Researcher: The site on this Sphingomonas CENP-V/GFA domain-containing protein mixes aromatic and aliphatic side chains with charged ones, spread over strands and loops. How does a nanobody cover the greasy parts without leaving polar groups stripped of water and unpaired?

The target sequence is: MSGLTASCACGAVTVTVPRRPDYINDCNCSLCTKLGTTWVYYAPDELIVDETGLDSFVRSDLAEAFLRTFRCAHCGCVTHWRLIRPYDPPRAGVNAQLFEPGVLDGIEVRLVDGRSW

The starting nanobody is: QVQLQESGGGLVQAGGSLRLSCAASGRTSSLNTMGWFRKAPGKEREFVAAINLSRDRTYYADSVKGRFAFSRDNAKNTVYLQMNSLKPEDTAVYYCVAVSFPFGYTKYDDEYYYWGQGTQVTVSS

Computed backbone of the complex, before any changes:
């Protein structure tokens, strides 16, 4: 019925999704560790977010970049990512840390060893 | 867009060997991960092995490490699973799996978009 909303710290950016996620992806790769992010996934068209004026970057430390990562231009919070290459299944990621406490309670956390992949 | 076809299943005595093949066709250049899952009666689907196609790096479930070896033939878009020292508990339908999006190492079957029809492996005592 109603969706869930993730917000950056200053409130300028919100990302709305249609339902509670099936799991939270907690990856130990260097970027996720340095950003302090965990991820929840949806189809790309399920993210409701105004991307106008957001900062973004593509990782320059990998031979092959797959994602564009967005962040609030005012407070710097990483909000979500989009694929920049055509992949199946198409997905987008939302930073799970931006949901208010309690919103994702009880959701399975999947520990992912991205460092070794 | 991608079709996976397994072959090489069959009946083998415990301690024996078998090699599974999985041929990929269609838009295979988009794939980043291929792998194998297995389903035994009364059990949930279980991760067996995966390969990171861009790094040519293989990963195995603990239950098969040292006995199974993953390899590939890029010219034929085919991956192989060499299964040695087979045990009755390896009896299952083996499914070739693939996905285009790399999520790092994952044992979760819902992260794989493409699935073959499966090939039966039966290990008799």
């Amino acid at each position: 019925m109603s969706g869930l909303t993730a917000s950056c710290a200053c409130g300028a950016v919100t990302v709305t999704v249609p339902r509670r996620p099936d799991y939270i992806n907690d990856c130990n790769c260097s970027l996720c560790t340095k950003l302090g992010t965990t991820w929840v996934y949806y189809a790309p068209d399920e993210l409701i977010v105004d991307e106008t004026g957001l900062d973004s970057f593509v990782r320059s430390d990998l031979a092959e970049a797959f994602l564009r990562t967005f962040r609030c231009a005012h407070c710097g919070c990483v909000t979500h990512w989009r694929l920049i290459r055509p992949y199946d299944p198409p997905r987008a990621g939302v930073n799970a840390q931006l949901f208010e406490p309690g919103v994702l309670d009880g959701i399975e956390v999947r520990l992912v060893d991205g460092r070794s992949w | 867009q991608v079709q996976l076809q397994e072959s090489g299943g069959g009946l083998v005595q415990a301690g024996g060997s078998l090699r599974l093949s999985c041929a990929a066709s269609g838009r295979t250049s988009s794939l980043n991960t291929m792998g194998w899952f297995r389903k035994a009666p009364g059990k949930e689907r279980e991760f067996v092995a995966a390969i990171n196609l861009s790094r040519d790096r293989t990963y195995y479930a603990d239950s098969v490490k040292g006995r199974f070896a993953f390899s590939r033939d890029n010219a034929k878009n085919t991956v192989y699973l060499q299964m040695n020292s087979l045990k009755p508990e390896d009896t299952a339908v083996y499914y070739c799996v693939a996905v285009s999006f790399p999520f790092g190492y994952t044992k979760y079957d819902d992260e794989y978009y493409y699935w073959g029809q499966g090939t039966q492996v039966t290990v008799s005592s």

Modeller: At the start, its CDR3 loop lays F101, P102 and F103 on a hydrophobic patch that includes target Y41, F66 and W81. Binder R27, S100 and Y114 engage target D88, binder D110 and E111 pair with target R110, and all three CDRs touch target W117. Numbering runs sequentially along each chain and follows no antibody scheme. All structures and outcomes here are computed predictions, plausible but untested by experiment.

Researcher: If we make S100->G in CDR3, do we lose affinity?

Modeller: No, we are predicted to gain it. Serine's packing against target Y87 and D88 goes, as does its side-chain hydrogen bond, but glycine keeps the main-chain bond to D88. Nearby, binder F101 trades target L67 for R91, and binder F103 reaches target F66. Glycine may let the loop settle more comfortably. This becomes the best design so far.

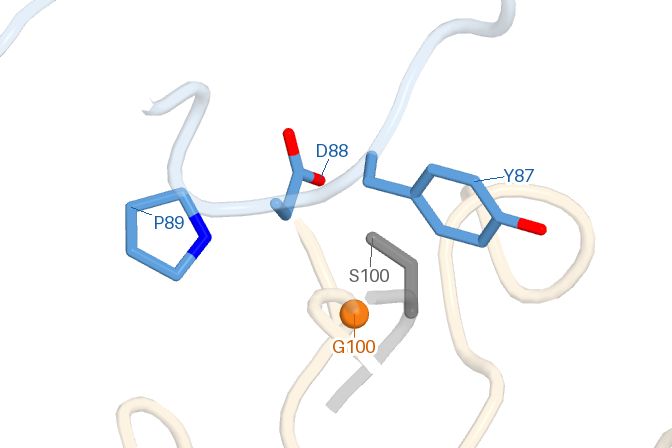
Binder S100->G beside target Y87, D88 and P89, with the old side chain gray, the new orange and target residues blue. In every panel, a dashed line is a polar contact in that particular model; the text counts only contacts that most of the models share.

Researcher: Gain, loss or no change from L31->D + P102->F?

Modeller: A predicted loss. Position 31 in CDR1 has no stable contact either way. In CDR3, proline lies against target F66 and bonds through its backbone to W117, whereas phenylalanine meets L67 and W81. Binder G100 also exchanges its bond to target D88 for one to Y87. Losing proline's rigidity may shift the loop, though either swap could be responsible.

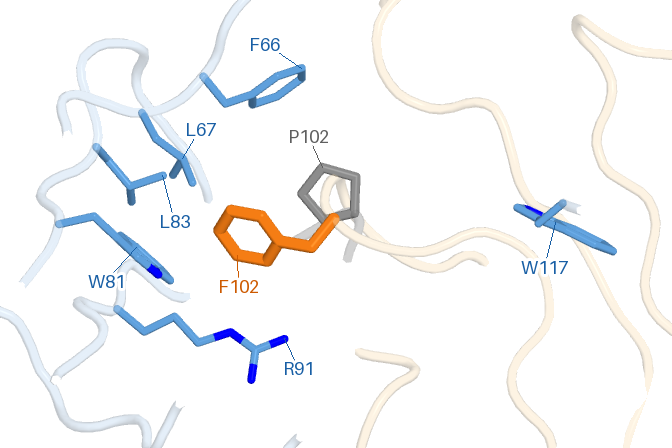
Binder P102->F among target F66, L67, W81 and W117.

Researcher: With Y59->V in CDR2, is binding tightened or loosened?

Modeller: Seemingly neither, as modelled. Tyrosine rests against target S116 and W117 and hydrogen-bonds to their backbone. Valine keeps only the W117 packing, while binder R57 picks up S116, perhaps compensating. The best design so far keeps Y59.

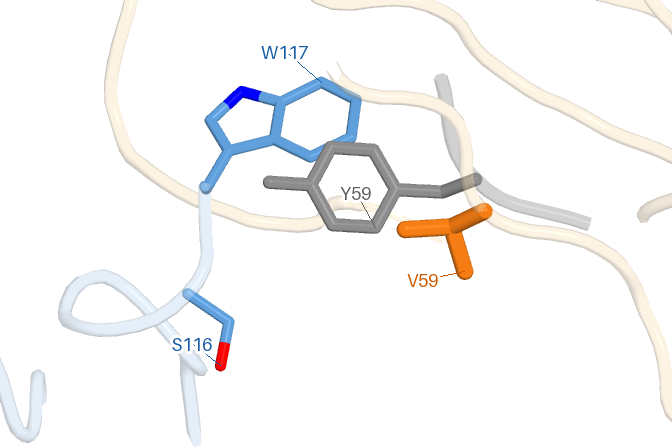
Binder Y59->V beside target S116 and W117.

Researcher: Does the G100->L variant bind more tightly than the best design so far?

Modeller: No, predicted binding is far weaker. The design has no reliable placement on the target, so its contacts are unknown. Glycine's backbone bonds directly to target D88, and the order of glycine, then serine, then leucine suggests little room for a side chain.

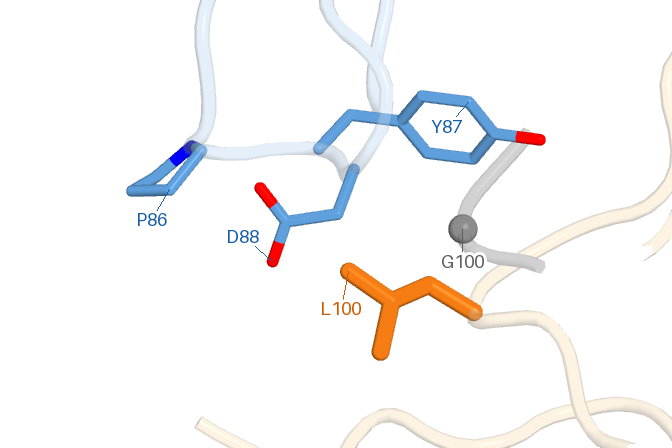
Binder G100->L near target P86, Y87 and D88.

Researcher: If we make D110->E in CDR3, do we lose affinity?

Modeller: Yes, computed affinity falls. Aspartate forms a salt bridge with target R110, while the glutamate design cannot be positioned with confidence. The charge is the same, so the extra methylene may spoil the geometry of the pair or of the loop.

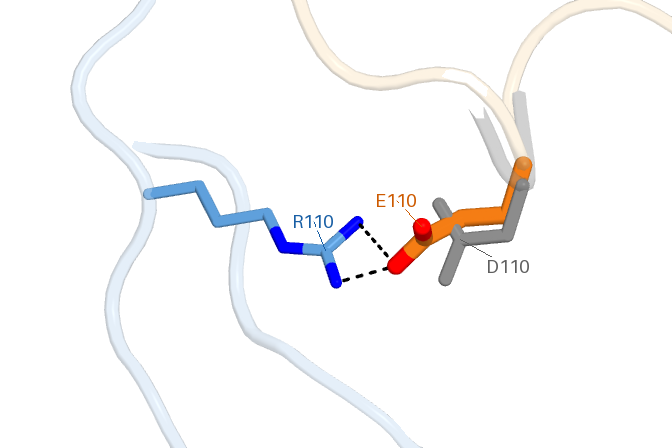
Binder D110->E with target R110.

Researcher: Gain, loss or no change from T33->I + F103->Q?

Modeller: Loss, by the prediction. Either residue at CDR1 position 33 lies against target W117. Binder F103 covers target F66, L67 and W81, but glutamine only grazes the surface, and binder Y59 loses its hydrogen bonds to the target backbone. A polar amide plausibly suits this patch less than a ring does, but the swaps are not separated.

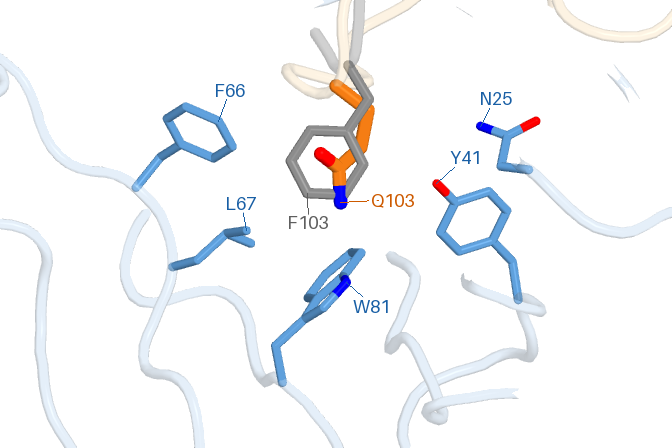
Binder F103->Q among target Y41, F66, L67 and W81.

Researcher: With T33->Y + N52->W + Y108->Q, is binding tightened or loosened?

Modeller: Greatly loosened, by the look of the prediction. Beforehand, binder T33 and N52 both touch target W117, and binder Y108 leans on target R110. Afterwards no dependable arrangement emerges. Two large rings might crowd W117, and removing the ring beside R110 might add to the cost.

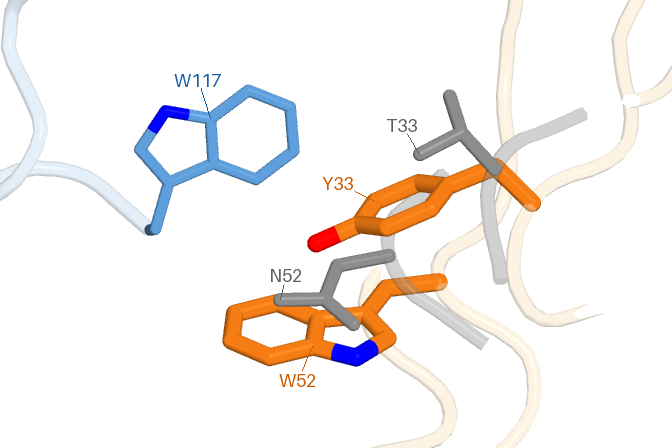
Binder N52->W + T33->Y around target W117.

Researcher: Does Y114->Q, at the end of CDR3, bind more tightly than the best design so far?

Modeller: No, binding is expected to be weaker. Tyrosine both presses against target D88 and hydrogen-bonds to it. Glutamine holds no lasting contact, and binder F103 slips off target F66. An amide can donate a hydrogen bond too, so tyrosine's reach and flat ring probably matter.

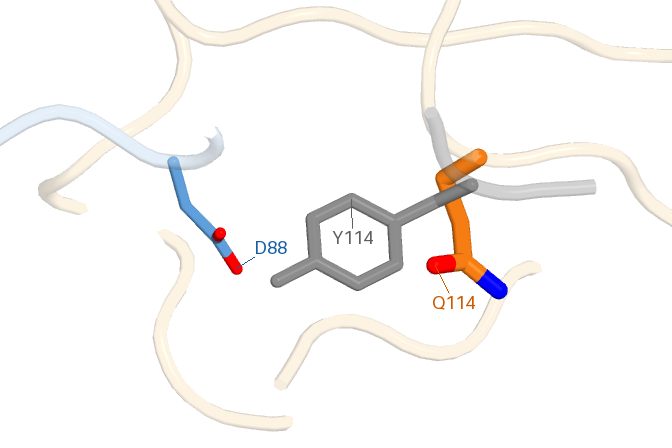
Binder Y114->Q with target D88.

Researcher: If we make N52->M + Y113->F, do we lose affinity?

Modeller: Yes, predicted affinity falls sharply. Binder N52 in CDR2 sits against target W117, and binder Y113 in CDR3 against target P89. Both swaps remove polar groups, but the new placement is too uncertain for contacts to explain the loss.

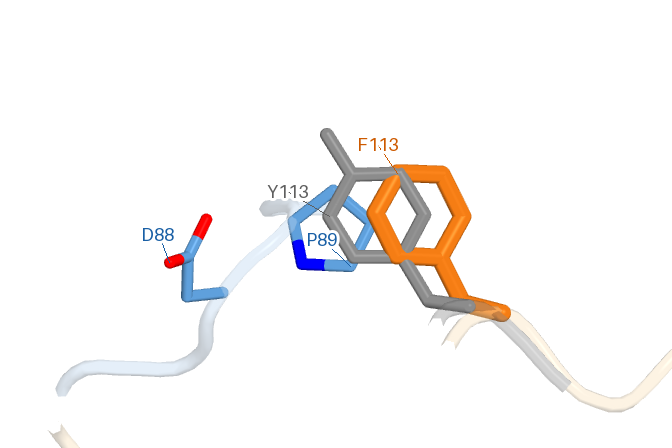
Binder Y113->F beside target D88 and P89.

Researcher: Gain, loss or no change from S30->A + I51->H?

Modeller: A predicted gain. In CDR1, alanine keeps serine's packing against target Y87 and D88 and its main-chain bond to D88, giving up the hydroxyl's bond. Position 51 in CDR2 merely brushes target W117 either way, and binder F101 loses touch with target L83 and R91. The contacts do not account for the gain. Both swaps join G100 in the best design so far.

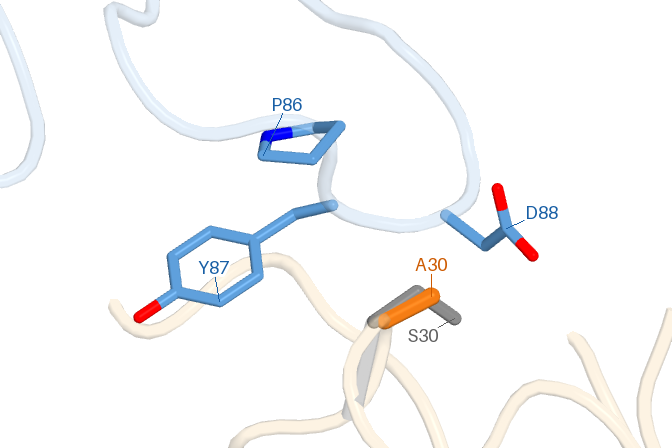
Binder S30->A beside target P86, Y87 and D88.

Researcher: With R55->A + Y59->G + Y105->W, is binding tightened or loosened?

Modeller: Tightened, as modelled. The two CDR2 swaps give up hydrogen bonds to the backbone of target S116 and W117, along with tyrosine's packing there. In CDR3, Y105 touches target V112, whereas tryptophan spreads across target D113, S116 and W117, hydrogen-bonds to S116 and pairs its backbone with that of D113. The broader ring may be the benefit, and the trimmed CDR2 may give it room, but no swap is isolated. All three carry forward.

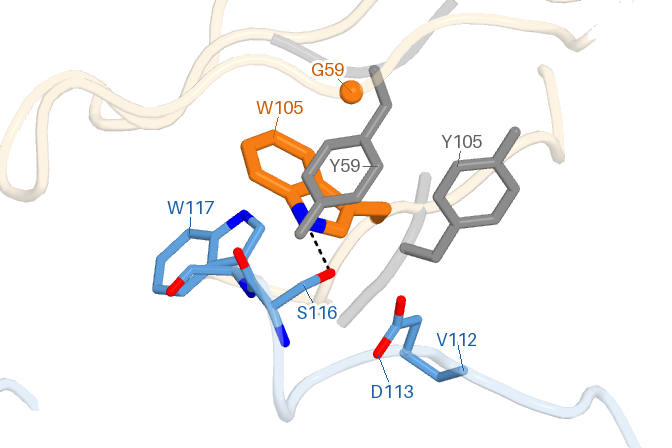
Binder Y105->W + Y59->G near target V112, D113, S116 and W117.

Researcher: Does G100->L + W105->Y bind more tightly than the best design so far?

Modeller: No, computed binding is far weaker. The swaps disturb the glycine bonded to target D88 and the tryptophan lying along target D113, S116 and W117, and no trustworthy pose results. Leucine alone causes a large loss in the earlier design, so this says little about tyrosine.

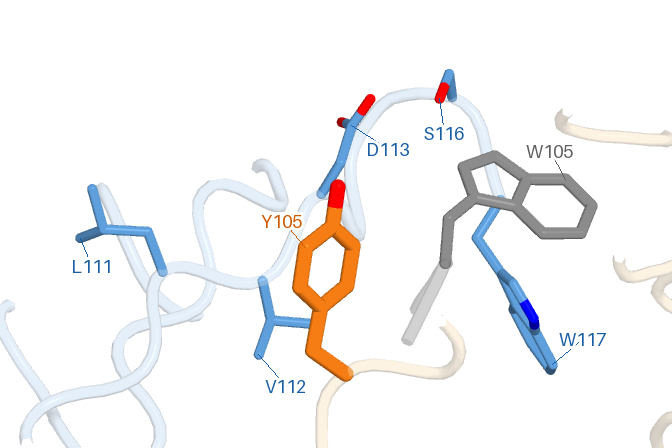
Binder W105->Y, laid onto the earlier design's pose, near target V112, D113, S116 and W117.

Researcher: If we make Y114->T, do we lose affinity?

Modeller: Yes, predicted affinity drops steeply. Threonine keeps neither the packing nor the hydrogen bond with target D88. Farther off, binder W105 loses its hold on target D113 and its packing against S116. As with glutamine, a smaller polar residue seems unable to replace tyrosine, which may also steady the whole loop.

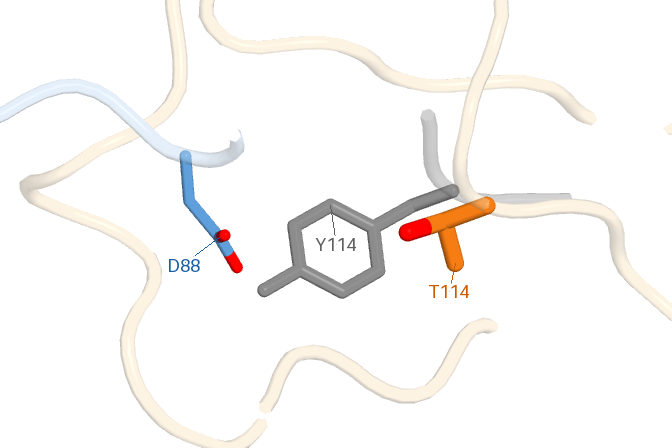
Binder Y114->T with target D88.

Researcher: Gain, loss or no change from S29->W + N32->V + R57->Y?

Modeller: A large predicted loss. In CDR1, S29 skims target Y87 while tryptophan reaches P86, and position 32 stays against Y87. In CDR2, arginine's hydrogen bond to the target W117 backbone gives way to tyrosine packing against S116 and W117. Binder P102 gains target W81, but hydrogen bonds vanish between binder R27 and target P86, and between binder W105 and target D113 and S116. The added packing apparently fails to repay the lost bonds.

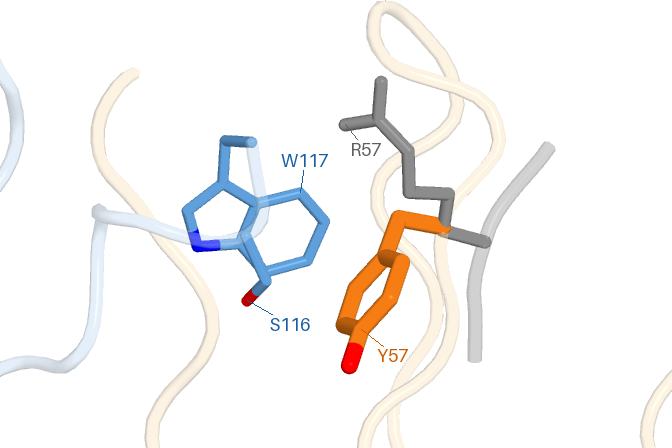
Binder R57->Y beside target S116 and W117.

Researcher: With K107->R in CDR3, is binding tightened or loosened?

Modeller: Seemingly neither, in the prediction. Both side chains are positive and neither stays in touch with the target. Binder W105 loses its hydrogen bond to target S116 at no evident cost. The best design so far keeps lysine.

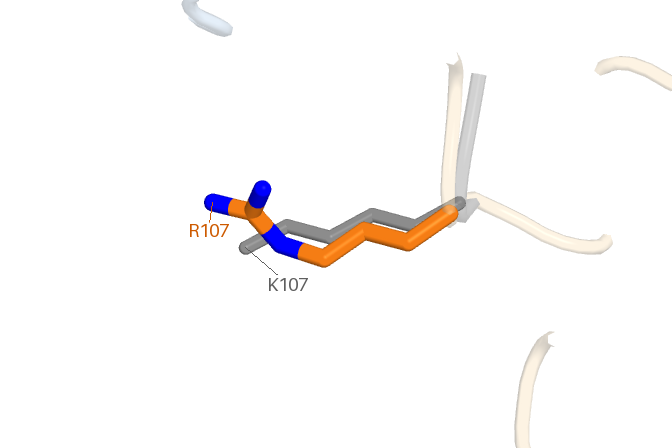
Binder K107->R, with no target residue close enough to be drawn.

Researcher: Does S29->N + Y108->L bind more tightly than the best design so far?

Modeller: No, modelled binding is much weaker. Position 29 still just skims target Y87, and leucine, like tyrosine, lies against target R110. However, binder W105 loses its backbone bond to target D113 and its grip on S116. A flat ring may suit arginine's planar end and support CDR3 better, though asparagine could share the blame.

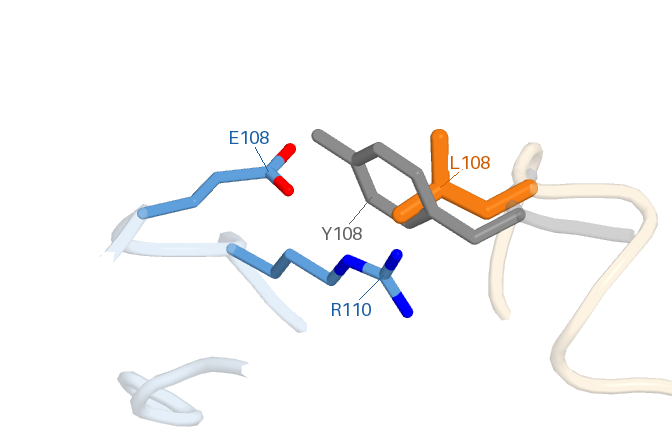
Binder Y108->L beside target E108 and R110.

Researcher: Which design is best overall?

Modeller: The one carrying S30->A + I51->H + R55->A + Y59->G + S100->G + Y105->W. It is predicted to bind far better than the start, with moderate confidence in its interface.

Its sequence is: QVQLQESGGGLVQAGGSLRLSCAASGRTSALNTMGWFRKAPGKEREFVAAHNLSADRTGYADSVKGRFAFSRDNAKNTVYLQMNSLKPEDTAVYYCVAVGFPFGWTKYDDEYYYWGQGTQVTVSS

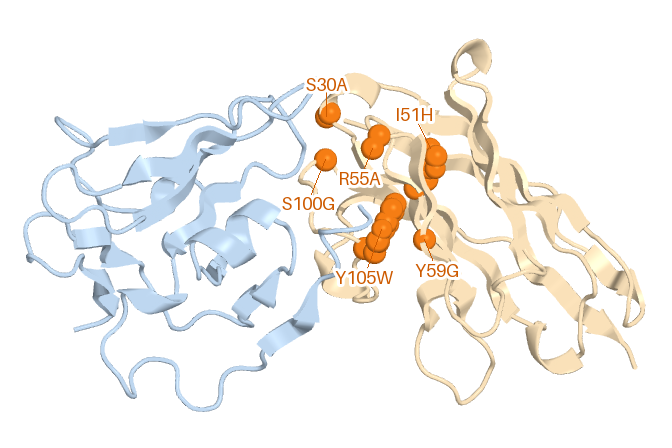
The whole final complex, with the target pale blue, the binder pale orange and the side chains that differ from the start as orange spheres.

Researcher: So what does this target want from a binder?

Modeller: The predictions favor a close approach to target D88, with glycine at binder position 100 and a small residue at 30 bonding backbone to backbone, R27 supplying the opposite charge, and Y114 supplying a ring and hydroxyl. Single swaps best support G100, Y114 and the short acid D110, which pairs with target R110 alongside binder E111 and Y108.

On the less direct evidence of combined swaps, they favor keeping binder F101, P102 and F103 as a nonpolar stretch by the hydrophobic patch, and laying W105 along target D113, S116 and W117, where binder positions 55 and 59 can be small. They argue against bulk at binder position 100, a longer acid at 110 and smaller polar residues at 114, and, more tentatively, against replacing N52 or adding rings at the expense of hydrogen bonds to the target's backbone.